Side-chain replacements in a nanobody against a Fibrobacter NifX-family protein

The target was a predicted Fe-Mo cluster-binding protein of the NifX family from Fibrobacter, or possibly one domain of it.

Target sequence: MAKYRVAVATNDGENVNVHFGHAAAFDVYEVDEESGKFEKVEVRVKPEHCDGTCGDGACGQRDVERSSMFSAAKNLADLDYVLCSQLGPQAVQALTRFNVRAFDIALPIAEAIAKINVYRKKIAERTQRLKGLQDK

Starting nanobody, numbered sequentially along the chain: DVQLVESGGGLVQAGGSLRLSCAASGFYIFQDLLYWGRQAPGKGREWVSGILGPDGGTYYADSVKGRFTISRDNAKNTLYLQMNNLKPEDTALYYCARADLFGDDSLYWGQGTQVTVSS

Structure prediction before any mutation:
Amino acid sequence: MAKYRVAVATNDGENVNVHFGHAAAFDVYEVDEESGKFEKVEVRVKPEHCDGTCGDGACGQRDVERSSMFSAAKNLADLDYVLCSQLGPQAVQALTRFNVRAFDIALPIAEAIAKINVYRKKIAERTQRLKGLQDK
Amino acid sequence: DVQLVESGGGLVQAGGSLRLSCAASGFYIFQDLLYWGRQAPGKGREWVSGILGPDGGTYYADSVKGRFTISRDNAKNTLYLQMNNLKPEDTALYYCARADLFGDDSLYWGQGTQVTVSS
């Protein structure tokens, strides 16, 4: 039974409406791929990045690995997708490192999840076509 | 808004190499199906190579397998085609193309870059 998980940046629990970098938390949905039914299973709080509370500034000497954007993406690395209203280049780079597919979209959560289901079908169809072209 | 700009074409002797680039703007390349096609003079468009989604599966037409390598640099939002052991029959206008799989399935392609392989 195929299921996937998607993190949603939302401030009202109904719409995808928060910029990735501004989300304090993500609503996590589990989606049944076959039926398209989904349910909220978790609220995942953005991890505290090291900012000065380390007491010595050592965190500020670190590069991309310690950025709040990198930490936020790593915290979502076990999920399949992220939905948010805006994605910046740093967010895309960080999520790509963890193989998390991210989309910027401004829709009700149910409609945005439905678009992921369609996207998954298209990926499967296109993969099959590409394999066919390659297999002579 | 969506733009694909190819570069790196030119004149090269048979057996030589070229690397094509496709700079993308208006979308992030790691989410979509991206591919290279080509059109030789007086012929229809031919699919060459594709790369699909964040997982990066790569696919090649039989005529280029083992000689061409598709890749991408997500930080630069750029698709590449490394072409080795070029043959005169590889002479063509090379396009990159994008299918917007999450959106409306729109197909976008650039104006192309000319590759000419002399014998």

Every structure and binding effect here was computed, so each is an informed guess and not a measurement.

1. The first variant carried Thr58Ala in CDR2, where the threonine only grazed target Gln134. The binder was predicted to grip the target about as well as before. Alanine grazed the same residue, suggesting that the threonine had contributed little. The starting nanobody remained the working design.

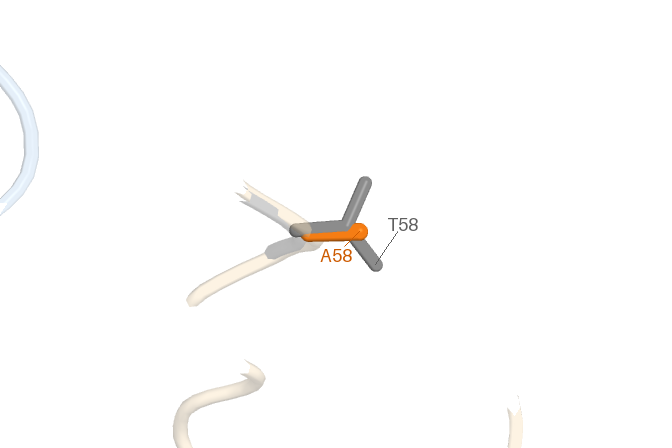
Thr58Ala, with the old side chain gray and the new one orange; target residues, blue in close-ups, were too distant to draw here. Throughout, dashed lines are the polar contacts of just the one model drawn; only those that persist from model to model count as bonds in the text.

2. Phe102Val changed a CDR3 residue that lay against target Phe103, Ile105, Lys115, Ile116 and Tyr119, its backbone hydrogen-bonded to Lys115. The predicted binding outlook was strongly negative, and phenylalanine stayed. Valine still touched target Phe103, Ile105 and Tyr119 but lost Lys115 and Ile116. Its short, beta-branched side chain probably fitted this largely hydrophobic patch poorly.

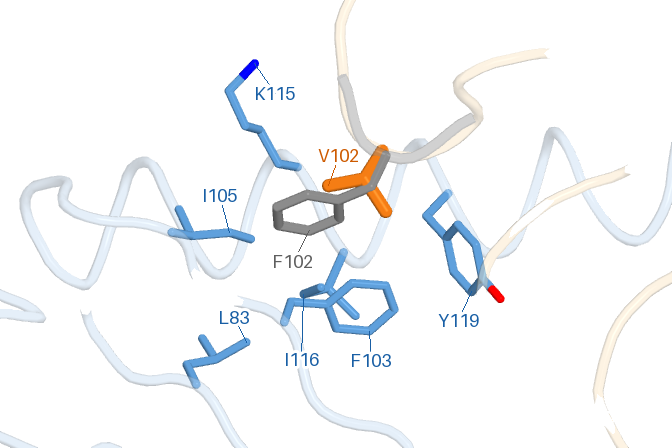
Phe102Val with target Phe103, Ile105, Lys115, Ile116 and Tyr119.

3. Leu101Gln replaced the neighboring leucine, which contacted target Tyr119, Lys122, Ile123 and Arg126. One would expect this variant to bind far more weakly than the working design, and it was dropped. It could not be placed reliably on the target, so its contacts were unknown. Plausibly, a polar amide was a poor match for the nonpolar surfaces that leucine had covered on this helix.

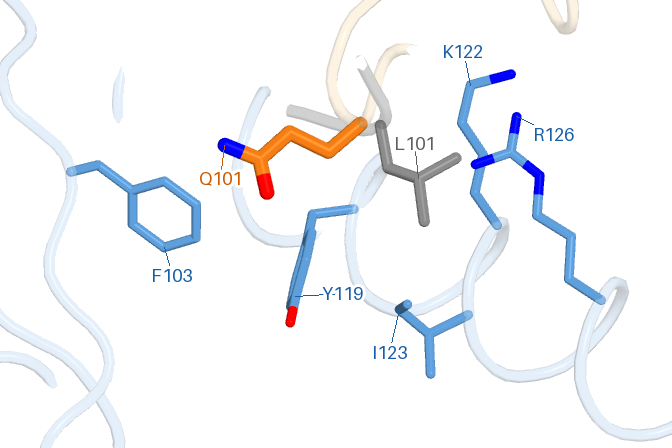
Leu101Gln with target Phe103, Tyr119, Lys122, Ile123 and Arg126.

4. Gly103Arg added a long, charged side chain where CDR3 skimmed target Lys115 and Lys122. It seemed to leave modelled complex formation unaffected and was not kept. Arginine formed a salt bridge with target Asp104 and hydrogen-bonded to its backbone, but binder residues 101 and 102 lost their backbone hydrogen bonds to the target lysines. Gains and losses may have cancelled.

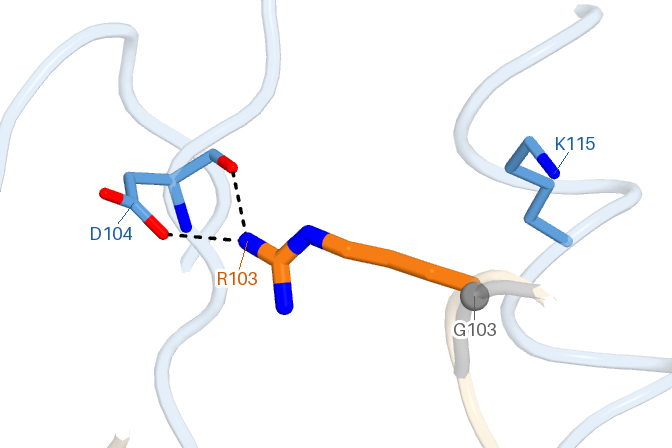
Gly103Arg with target Asp104 and Lys115.

5. Ala99Glu replaced a CDR3 alanine that scarcely reached target Arg126. Predicted binding went up. Glutamate lay against that arginine and formed a salt bridge with it, so added reach and complementary charge were the likely reasons. This variant became the working design.

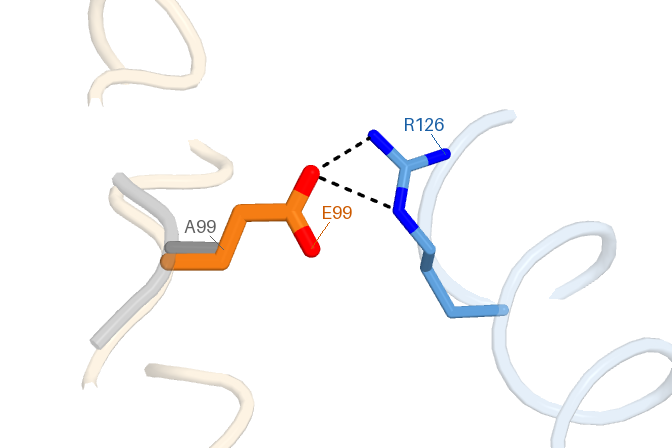
Ala99Glu with target Arg126.

6. Leu33Thr shortened a CDR1 side chain that rested on target Arg126. The binder's computed grip was about the same, and leucine stayed. Threonine only brushed target Ile123, while binder Leu52 lost contact with that residue and binder Gly103 lost a backbone hydrogen bond to target Lys122. These interactions were apparently dispensable.

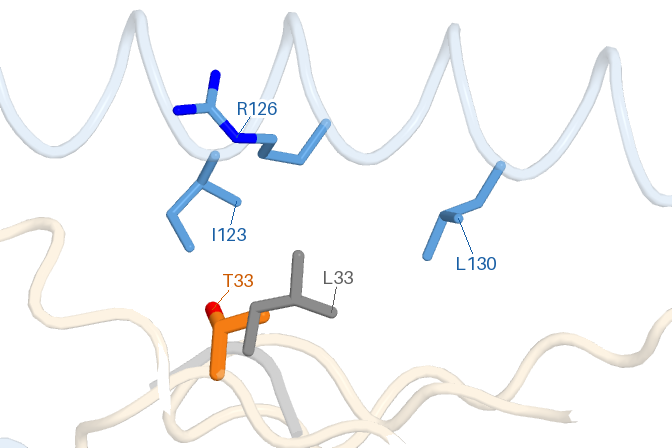
Leu33Thr with target Ile123, Arg126 and Leu130.

7. Leu33Gln put a longer polar residue in place of the same leucine beside target Arg126. The predicted outlook was neutral, and the working design stood. Glutamine lightly touched target Tyr119 and Ile123, with the same losses elsewhere as threonine. Position 33 therefore seemed not to need a hydrophobic side chain.

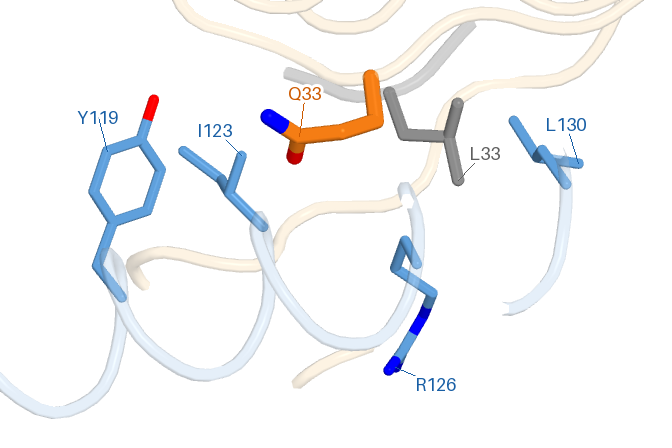
Leu33Gln with target Tyr119, Ile123, Arg126 and Leu130.

8. Thr58Ser removed a methyl group from the threonine that grazed target Gln134. The variant was expected to bind about as tightly as the working design and was set aside. Serine kept the faint contact, as alanine had, consistent with a peripheral position.

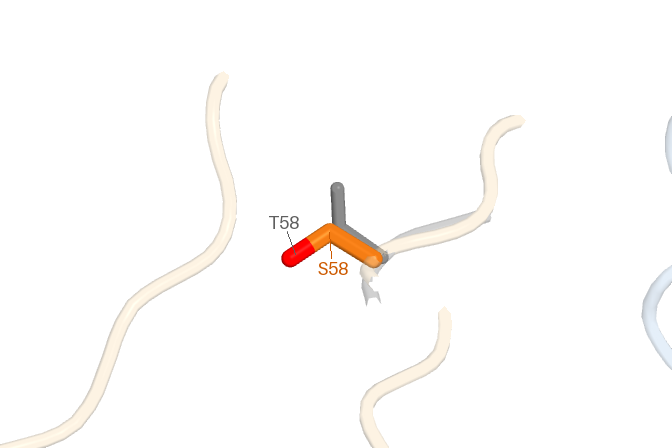
Thr58Ser, with no target residue near enough to draw.

9. Leu52Val trimmed a CDR2 residue lying against target Ile123, Arg126, Thr127 and Leu130. Modelled complex formation seemed unaffected, and leucine was retained. Valine kept only target Ile123 and Leu130, and binder Gly103 again lost its hydrogen bond. The surviving hydrophobic contacts may have been the ones that mattered.

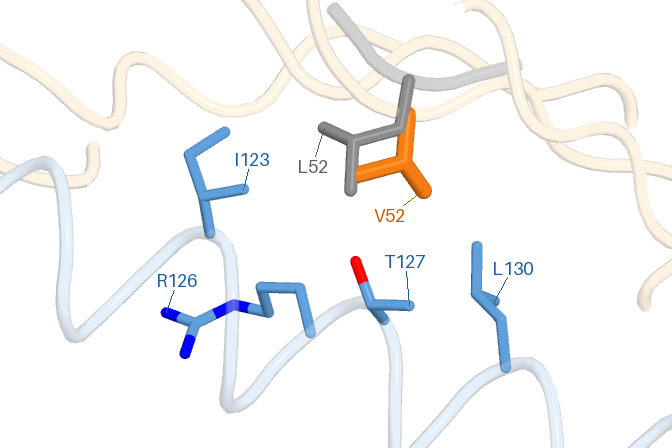
Leu52Val with target Ile123, Arg126, Thr127 and Leu130.

10. Tyr59Phe took the hydroxyl off a CDR2 ring that touched target Leu130, Lys131 and Gln134. Predicted binding stayed put, as did the working design. Phenylalanine preserved those contacts and added target Thr127, suggesting that the ring alone sufficed.

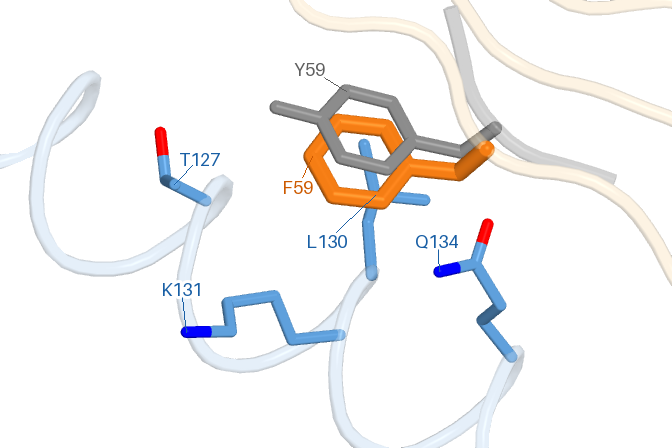
Tyr59Phe with target Thr127, Leu130, Lys131 and Gln134.

11. Asp105Tyr replaced a CDR3 aspartate that formed salt bridges with target Lys122 and Arg126. This binder was predicted to hold the target about equally well and was not pursued. Tyrosine hydrogen-bonded to target Lys115 and leaned on Val118 and Lys122, while the binder's backbone lost hydrogen bonds to Lys122 and gained one to Lys115. The new interactions perhaps offset the lost charge pairing.

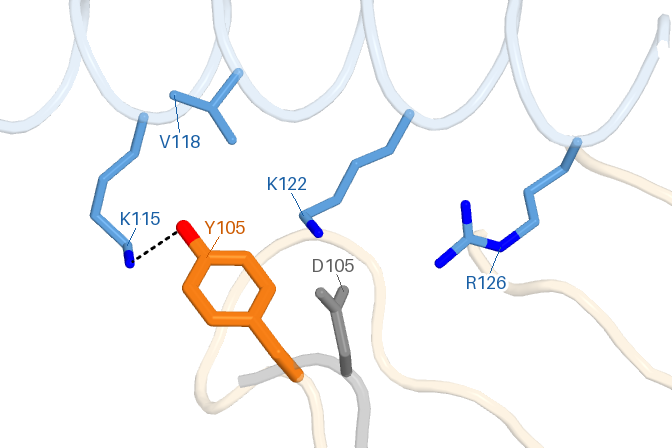
Asp105Tyr with target Lys115, Val118, Lys122 and Arg126.

12. Gln31Ile changed a CDR1 glutamine that touched target Phe103, hydrogen-bonded to the backbone of target Ala102, and used its own backbone to bond with target Tyr119. The computed outlook was neutral, so glutamine stayed. Isoleucine gave up the Ala102 bond, kept the rest and reached target Arg101, probably an even trade.

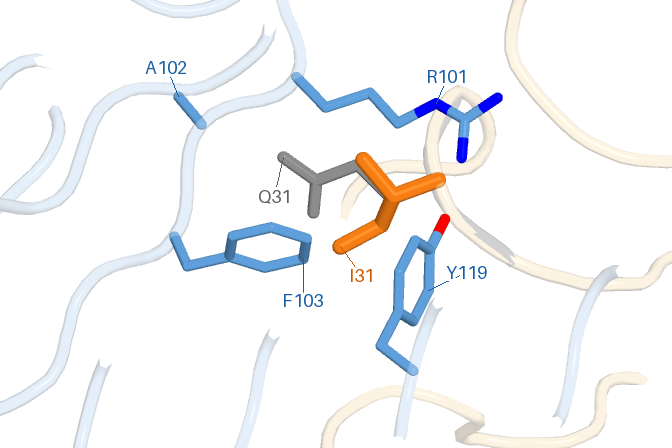
Gln31Ile with target Arg101, Ala102, Phe103 and Tyr119.

13. Phe102Leu replaced the ring lying among target Phe103, Ile105, Lys115, Ile116 and Tyr119. One would expect this variant to bind more tightly, and it became the working design. Leucine kept target Phe103 and Tyr119 and, unlike valine, the backbone hydrogen bond to Lys115. Elsewhere, binder Tyr28 and Gln31 gained contact with target Asp104, and binder Pro54 with target Tyr119. Binder Phe30 lost target Arg101, and binder Leu101 lost its packing against target Lys122 and Ile123. Leucine may have let the loops resettle while reaching farther than valine, though the contacts alone did not explain the gain.

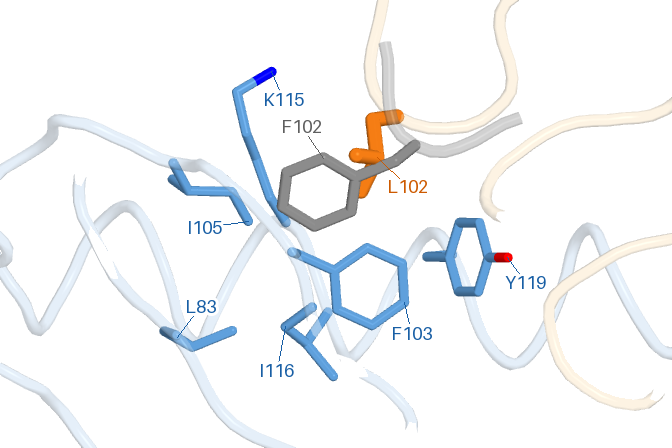
Phe102Leu with target Phe103, Ile105, Lys115, Ile116 and Tyr119.

14. Asp100Tyr replaced a CDR3 aspartate in marginal contact with target Lys122. It seemed to disfavor modelled complex formation and was dropped. Tyrosine found no stable partner on the target, and binder Leu102 lost its backbone hydrogen bond to target Lys115, although binder Phe30, Tyr59 and Glu99 gained contacts. Aspartate may have supported the loop's shape or complemented the nearby positive charge.

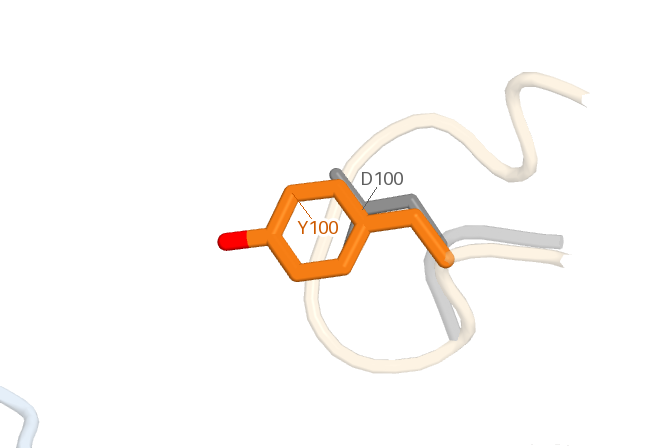
Asp100Tyr, with no target residue near enough to draw.

15. Tyr28Trp enlarged a CDR1 aromatic that touched target Leu87, Val92 and Asp104 and hydrogen-bonded to the Leu87 backbone. Predicted binding rose, and tryptophan joined the working design. It kept the hydrogen bond, left Asp104 and covered target Leu87, Gly88, Pro89 and Val92. The broader ring probably fitted better where this target loop entered a helix.

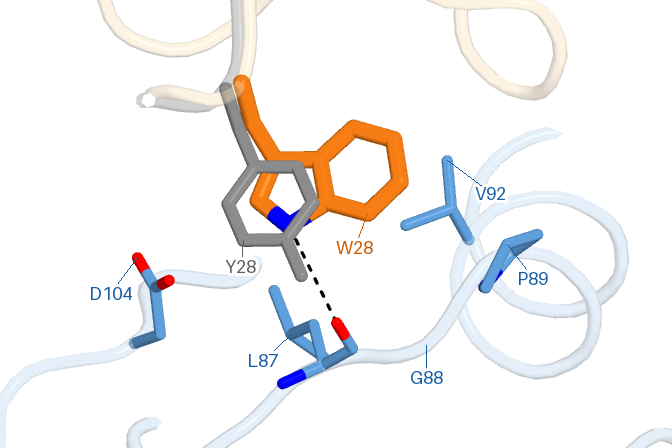
Tyr28Trp with target Leu87, Gly88, Pro89, Val92 and Asp104.

16. Trp28Thr put a small polar residue in place of that ring on target Leu87, Gly88, Pro89 and Val92. The binder was predicted to grip far worse, so tryptophan stayed. Threonine only hydrogen-bonded to target Asp104. New contacts from binder Phe30, Leu33 and Leu101 apparently could not make up for the lost aromatic surface and the bond to Leu87.

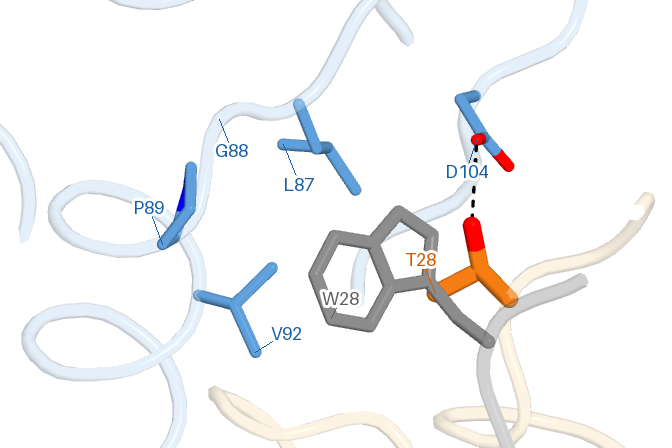
Trp28Thr with target Leu87, Gly88, Pro89, Val92 and Asp104.

The best design overall carried Tyr28Trp + Ala99Glu + Phe102Leu and was predicted to bind far better than the starting nanobody.

Final sequence: DVQLVESGGGLVQAGGSLRLSCAASGFWIFQDLLYWGRQAPGKGREWVSGILGPDGGTYYADSVKGRFTISRDNAKNTLYLQMNNLKPEDTALYYCAREDLLGDDSLYWGQGTQVTVSS

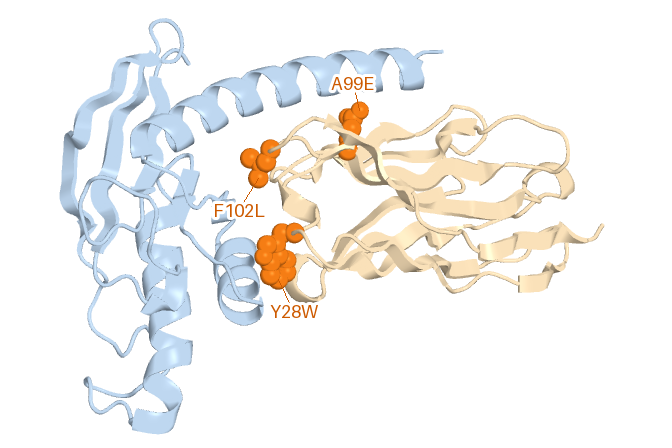
The final complex, with the target pale blue, the binder pale orange and the side chains from Tyr28Trp + Ala99Glu + Phe102Leu as orange spheres.

The predictions favored a large aromatic at binder position 28, preferably tryptophan, against target Leu87, Gly88, Pro89 and Val92. In CDR3 they favored leucine at 101 along the target's Tyr119 helix, leucine at 102 against target Phe103 and Tyr119, and glutamate at 99, which in the final design paired with target Arg126 and Arg129. Binder positions 31, 33, 52, 58, 59, 103 and 105 tolerated the replacements tried without predicted benefit, so a new contact did not guarantee a gain. The predictions argued against a small polar residue at 28, a polar amide at 101, a short beta-branched residue at 102, and a bulky ring in place of the binder's Asp100.